# Designing a nanobody against a recombinase catalytic domain

The target was a resolvase/invertase-type recombinase catalytic domain-containing protein from Eubacteriales: MVVSGRINRVGFYARMNYTRRNYSQYLPIAEELLNKRFGEKNWDMKVFYEIASGVNPGREQFIRLKAEIESGKIDTVATIKATTIARDWQQFVGFMELCEKHSVPVICVDDSEDAQGQYDVIRQFRQEYFGEGGRA

The starting binder was a 117-residue nanobody: QVQLVESGGGLVQSGDSLRLSCTASGRSIVDLIMGWYRQAPGKRRELVADIRPSGRTNYADSVKGRFTISRDNTKDTVYLQMNSLKPEDTAVYYCNARDGFDDDGYWGKGTQVTVSS

Backbone model:
């Protein structure tokens, strides 16, 4: 795909449960993936890093990232893996719904847990067994 | 709030080296893009070098091979090593810290570098 003159604005979210000095090891890997996807000069990245529990809804950088997605400042989310986003089912689904609403794809550096794939399965399950929401 | 304090400027002769430092307070620089800009009299402020949280660097063509930017996140400090200085490097050098693709960020007050021939 050729993208002329437009910079993809990537928000990279990283969360650790405790002090890990090497979360930065994922940044070069993320940059390589972004280079493949968008081209070397067609993206820039803002880092949202915190030490917080994945079940805590008051995570400062997570809240900041959501606000920037809502205000249209983020074109793509990159993260380590699905559980980096949240270890709480409702928080994970809520985040993926927010990204979907704003047409913001979610890319994981660690192939073992594909956030978009997990969300797609959940969405299909809800449609098949509970129908579309919004019944009056 | 991020406050930036530059140091290391001065008067040197052509061919000399100088090392600038910029220390941040109020917020860790670990997730910030840190940069050095310069402004010579009568000219616009221009990027000299910046360094991403990943360690990836970018340099103006006029300084490539002569200047090196580096960061020490444990001291919240960014450095600019300036080798083989030329009279055209004379400028006020400003430190900058920003989140990313968004606008200005935070600026230091600048440090004068003067290179005599």
């Amino acid at each position: 795909m050729v993208v002329s003159g437009r910079i993809n604005r990537v928000g990279f979210y990283a969360r650790m449960n405790y002090t890990r000095r090497n979360y930065s090891q994922y940044l070069p890997i993320a940059e390589e993936l972004l280079n493949k996807r968008f081209g070397e000069k067609n993206w820039d990245m803002k880092v949202f890093y915190e030490i917080a529990s994945g079940v805590n809804p008051g995570r400062e950088q997570f809240i900041r990232l959501k606000a920037e997605i809502e205000s249209g400042k983020i074109d793509t989310v990159a993260t380590i893996k699905a559980t980096t986003i949240a270890r709480d089912w409702q928080q994970f689904v809520g985040f993926m719904e927010l990204c979907e609403k704003h047409s913001v794809p979610v890319i994981c550096v660690d192939d073992s847990e594909d956030a978009q794939g997990q969300y797609d399965v959940i969405r299909q399950f809800r449609q098949e067994y509970f129908g579309e929401g919004g019944r009056a | 709030q991020v406050q930036l304090v530059e140091s290391g400027g001065g008067l040197v002769q052509s061919g000399d080296s100088l090392r600038l430092s910029c220390t941040a307070s109020g917020r860790s620089i670990v997730d910030l893009i840190m940069g050095w800009y310069r402004q010579a009299p009568g000219k616009r402020r221009e990027l000299v070098a910046d360094i991403r949280p990943s360690g990836r660097t970018n340099y103006a063509d006029s300084v490539k091979g002569r200047f090196t930017i580096s960061r020490d996140n444990t001291k919240d400090t960014v450095y600019l090593q300036m080798n083989s200085l030329k009279p055209e490097d004379t400028a006020v050098y400003y430190c900058n810290a920003r989140d990313g693709f968004d606008d200005d960020g935070y600026w230091g007050k600048g440090t004068q570098v003067t290179v005599s021939s």

The site on the target spanned strand residues R9, V10, W43 to V47 and Y49, helical residues Y23, S24, L27, P28, E31 and R64, and loop residues K73 and I74. Numbering is sequential along each chain and follows no antibody scheme.

All structures and binding outcomes here were predicted, and none was tested experimentally. Each round mutated the reference, meaning the best design so far, and was judged against it.

## Round 1: P53I/S54Y

In the binder's CDR2, P53 lay against target V47, while S54 touched target L27 and hydrogen-bonded to target E31. Predicted affinity after P53I/S54Y was reduced, and the variant had no reliable placement. Losing proline's rigidity or crowding the helix with tyrosine could each have been responsible.

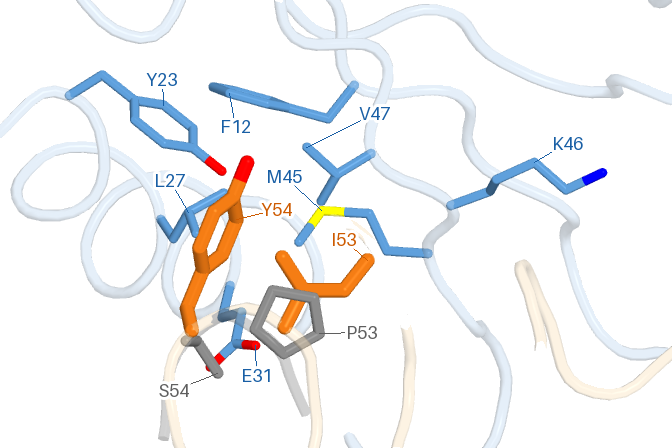
P53I/S54Y overlaid on the reference pose near target L27, E31 and V47, with old side chains gray, new ones orange and target residues blue. Dashes in these pictures mark polar contacts in a single prediction; a bond that most other predictions lack is treated as absent in the text.

## Round 2: R56S/F101Q

Binder R56, in CDR2, formed a salt bridge with target E31. F101, in CDR3, rested on target R9, D44, M45, K46 and I74. The R56S/F101Q variant's predicted affinity was far lower than the reference's, and its position was uncertain. A charge pair and an aromatic ring disappeared together, so their contributions could not be separated.

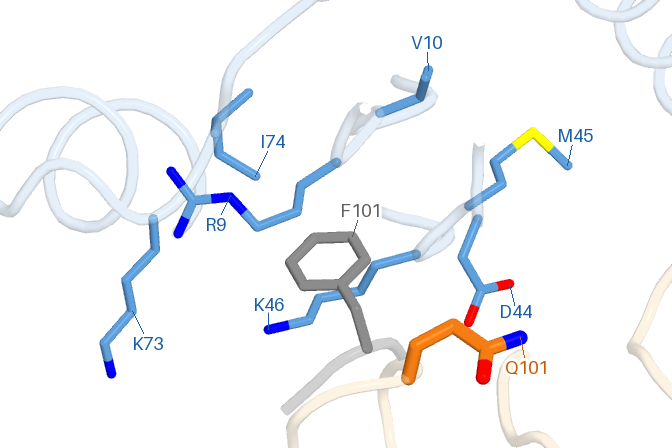
F101Q overlaid on the reference pose near target R9, K46 and I74.

## Round 3: G100F

Binder G100, in CDR3, only grazed target D44. For G100F, the computed strength of binding shrank sharply, and no dependable complex emerged. Glycine allows backbone angles that other residues resist, so phenylalanine may have distorted the loop or simply lacked room.

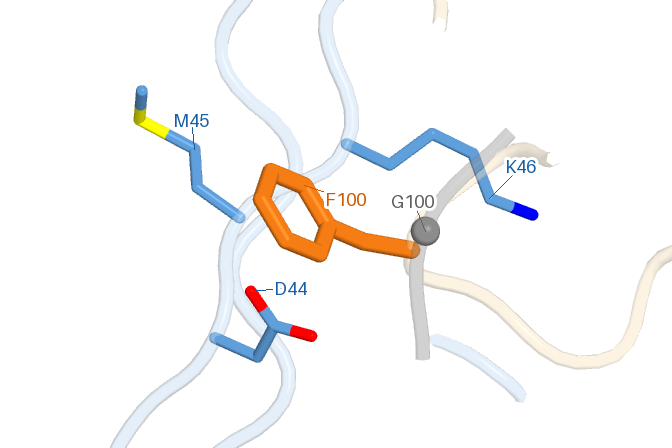
G100F overlaid on the reference pose near target D44, M45 and K46.

## Round 4: F101E

The ring of binder F101 sat among the target's strand residues and I74. Under F101E, modelled binding was much worse, with no settled pose. Although target R9 and K46 are positive, their long carbon chains can pack against a ring. Glutamate probably gave up that packing while bringing a negative charge toward target D44.

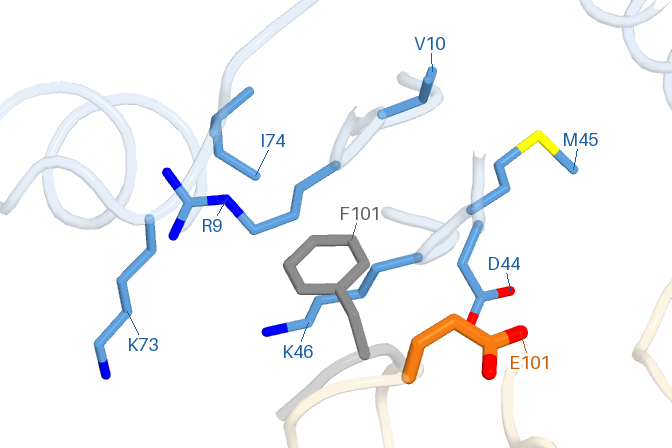
F101E overlaid on the reference pose near target R9, D44 and K46.

## Round 5: R27I

Binder R27, in CDR1, lay near target R64, another positive side chain. On this prediction, R27I weakened binding, and the nanobody could not be placed with confidence. Removing a like charge might have relieved repulsion, so the contacts did not explain the loss.

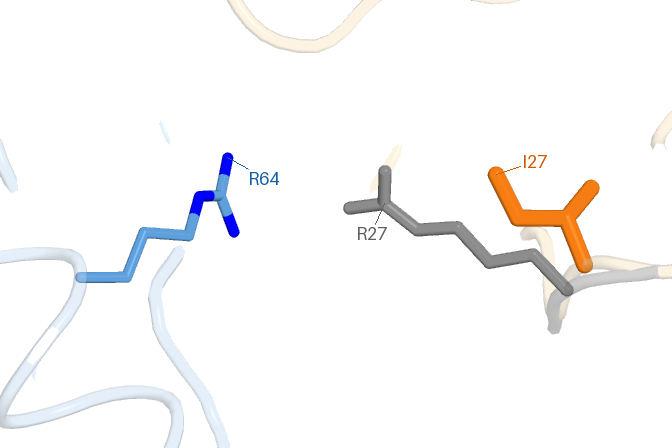
R27I overlaid on the reference pose near target R64.

## Round 6: R52T

Binder R52, in CDR2, made a salt bridge with target D44. R52T probably brought a loss in predicted affinity, and the binding arrangement was unresolved. Threonine is short and neutral, so the missing charge pair was the likely cause.

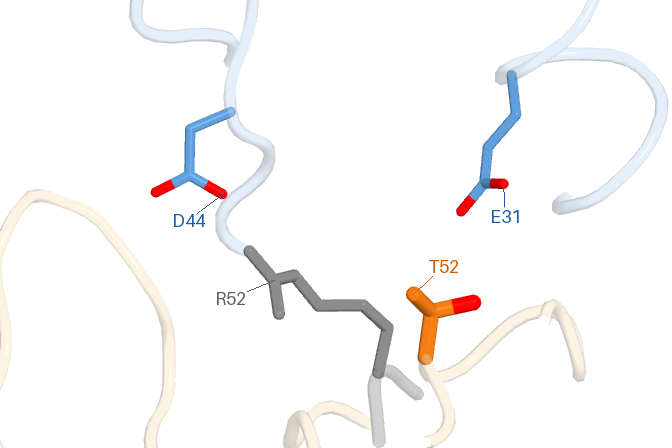
R52T near target E31 and D44.

## Round 7: F101Y

This mutation added a hydroxyl to the binder ring that contacted target R9, D44 to K46 and I74. Computed affinity after F101Y was reduced, though less severely than with glutamate. The pose was unreliable. An aromatic ring alone was apparently insufficient, perhaps because this patch accommodated a polar tip poorly.

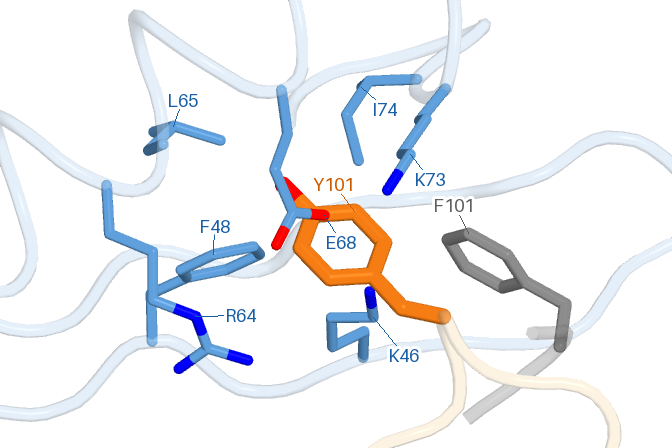
F101Y overlaid on the reference pose near target K46, E68 and I74.

## Round 8: F101W

Here a two-ring side chain replaced binder F101 on the same five target residues. The F101W variant's predicted affinity was higher, and it became the reference.

W101 kept every neighbor and also reached target V10. In CDR1, binder V30 gained packing and a backbone hydrogen bond with target Y23. Tryptophan probably covered the patch more fully, without tyrosine's projecting hydroxyl or glutamate's charge.

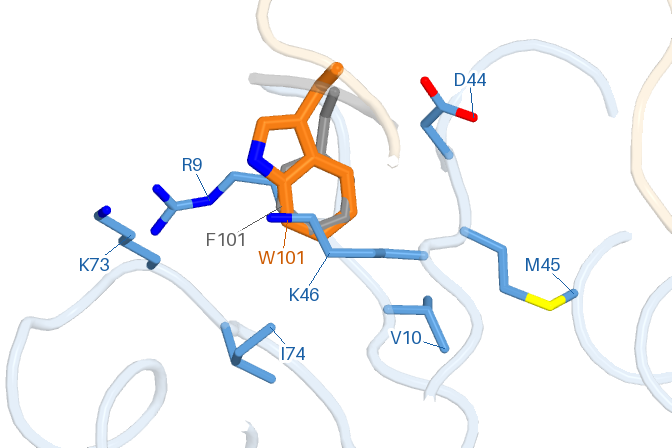
F101W near target R9, V10, K46 and I74.

## Round 9: R27Y

In the new reference, binder R27 had no persistent contact with the target. For R27Y, the modelled strength of binding fell steeply, leaving no trustworthy pose. The contacts again offered no explanation. Since isoleucine had also fared poorly, arginine may have supported the shape of CDR1.

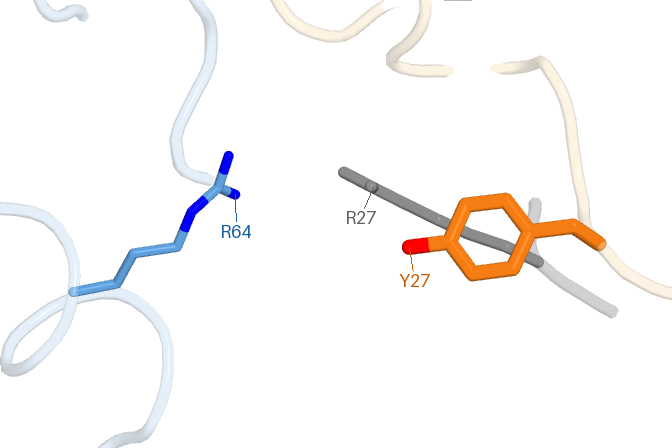
R27Y near target R64.

## Round 10: V30I

Binder V30 touched target Y23 and Y49, with its backbone hydrogen-bonded to Y23. Under V30I, predicted binding was essentially unaffected, and the reference stayed.

I30 made the same contacts, and binder D31 now touched target Y49. The extra carbon seemed tolerated but added little, and the backbone bond did not require a particular side chain.

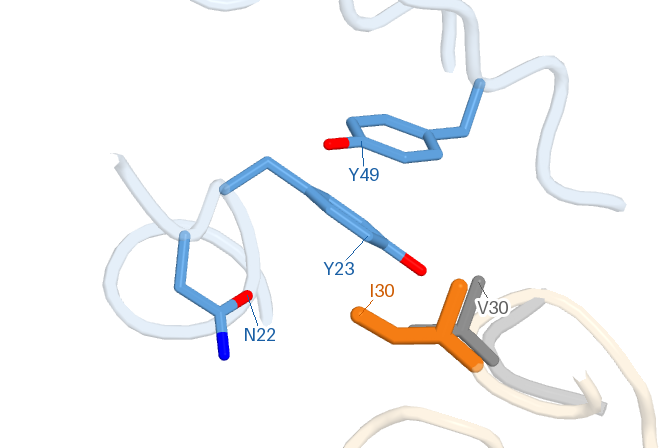
V30I near target N22, Y23 and Y49.

## Round 11: D99F/G100E

In CDR3, binder D99 lay against target K46 and formed a salt bridge with target R64, while G100 brushed K46. On this prediction, D99F/G100E made binding far weaker, with no clear placement. Either removing the acid at 99 or replacing the flexible glycine could have caused this.

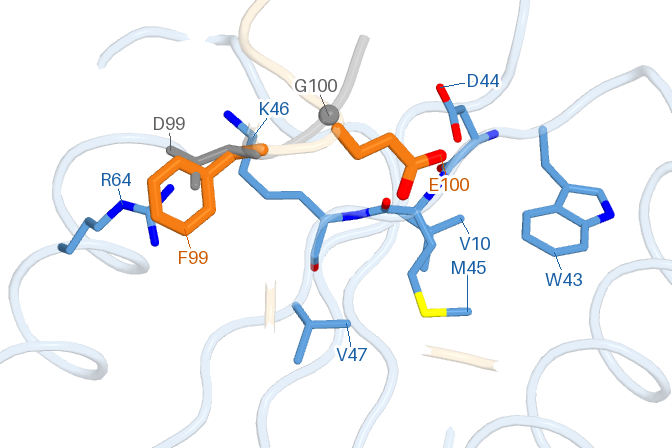
D99F/G100E overlaid on the reference pose near target D44, K46 and R64.

## Round 12: D31T

Binder D31, in CDR1, rested against target V47. D31T probably brought a gain in predicted affinity, and it joined F101W in the reference.

T31 contacted both V47 and Y49 of the target, and binder D102 gained a salt bridge with target K73. Threonine is neutral and carries a methyl group, which likely suited this nonpolar surface better than a carboxylate did.

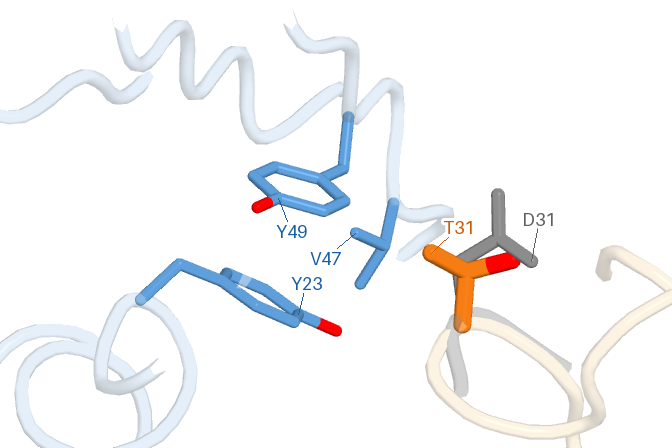
D31T near target Y23, V47 and Y49.

## Round 13: V30I

With T31 beside it, binder V30 held only its backbone hydrogen bond to target Y23. Predicted affinity after V30I was about the same, so valine was retained.

I30 kept the bond and added packing against target Y23 and Y49. These additional contacts apparently contributed little.

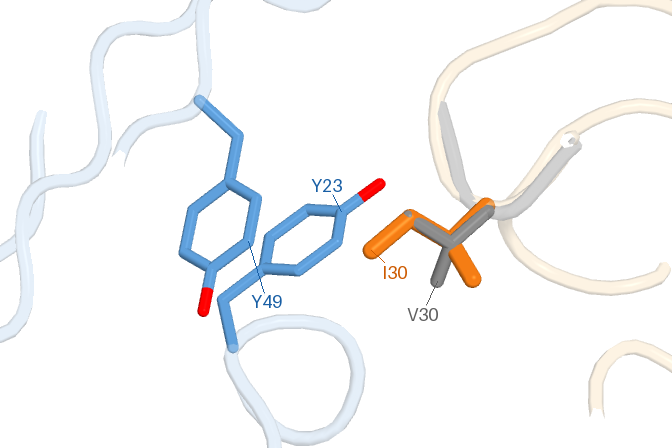
V30I near target Y23 and Y49.

## Round 14: D99E/D103P

Binder D99 still touched target K46 and paired with target R64, whereas D103, also in CDR3, had no lasting target contact. The D99E/D103P variant's computed affinity exceeded the reference's, and both mutations were carried forward.

E99 preserved aspartate's contacts, and P103 made no steady ones. Binder W101 gained a backbone hydrogen bond to target D44. Binder D102 lost its salt bridge with target K73, but also its unfavorable proximity to target E68. Glutamate's longer reach or proline's stiffness may have reseated the loop, though neither was tested alone.

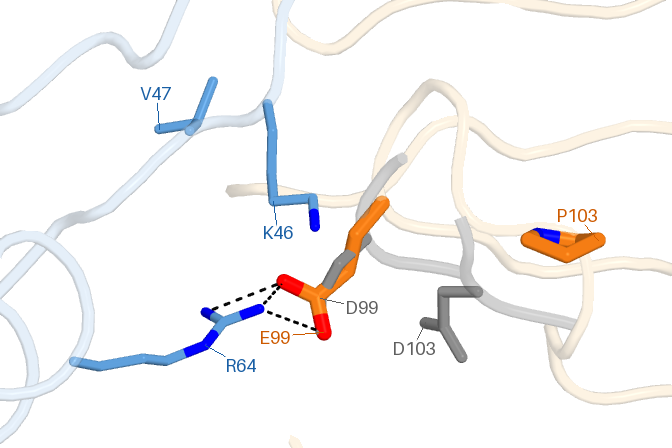
D99E/D103P near target K46, V47 and R64.

## Round 15: P53I

Binder P53 now made only glancing contact with target Y23, S24, L27 and V47. For P53I, the predicted strength of binding dropped greatly, and the reference was kept.

I53 did pack against target L27 and V47, so the contacts did not account for the loss. Together with round 1, this suggested that proline helped hold CDR2 in shape.

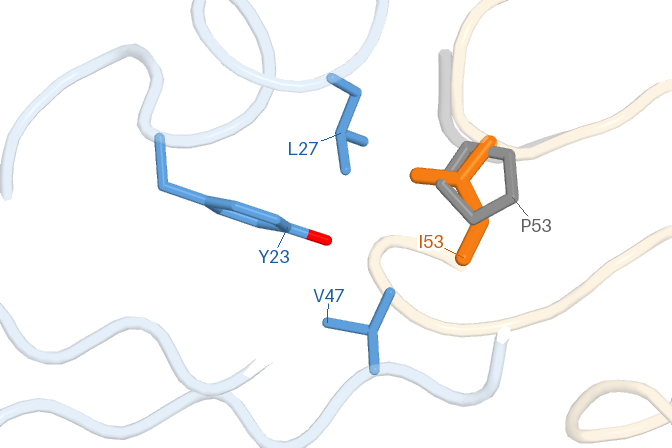
P53I near target Y23, L27 and V47.

## The resulting design

The best design, from round 14, carried D31T/D99E/F101W/D103P: QVQLVESGGGLVQSGDSLRLSCTASGRSIVTLIMGWYRQAPGKRRELVADIRPSGRTNYADSVKGRFTISRDNTKDTVYLQMNSLKPEDTAVYYCNAREGWDPDGYWGKGTQVTVSS

Its interface was modelled with confidence, and its predicted binding was far better than that of the starting nanobody.

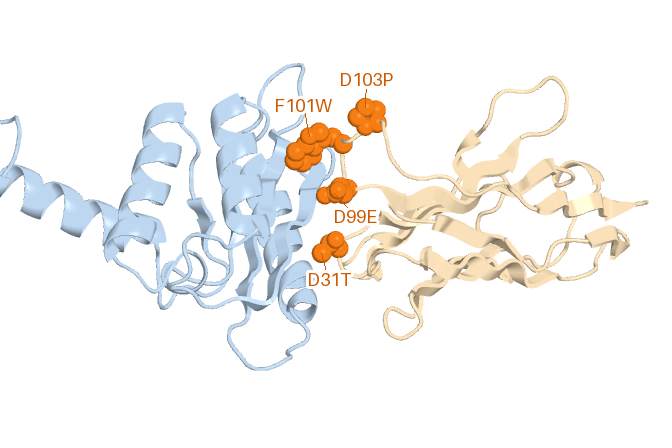
The final complex, with the target pale blue, the binder pale orange and side chains that differ from the start shown as orange spheres.

## What this target wants from a binder

The predictions favored a broad, largely nonpolar ring at binder position 101, covering target R9, V10, D44 to K46 and I74. Tryptophan did best, while tyrosine and glutamate both fell below phenylalanine. In CDR1, they favored neutral threonine at 31 against target V47 and Y49, and accepted valine or isoleucine at 30 beside target Y23.

The favored designs also kept complementary polar pairs: binder R52 with target D44, binder S54 and R56 with target E31, and an acid at binder 99 with target R64. Of these, only R52 was tested alone. Glutamate at 99 was favored in combination with proline at 103.

Finally, the predictions argued against putting bulky hydrophobic residues in place of binder R27, P53 or G100. These positions touched the target little, yet may have shaped the loops that carried the interface.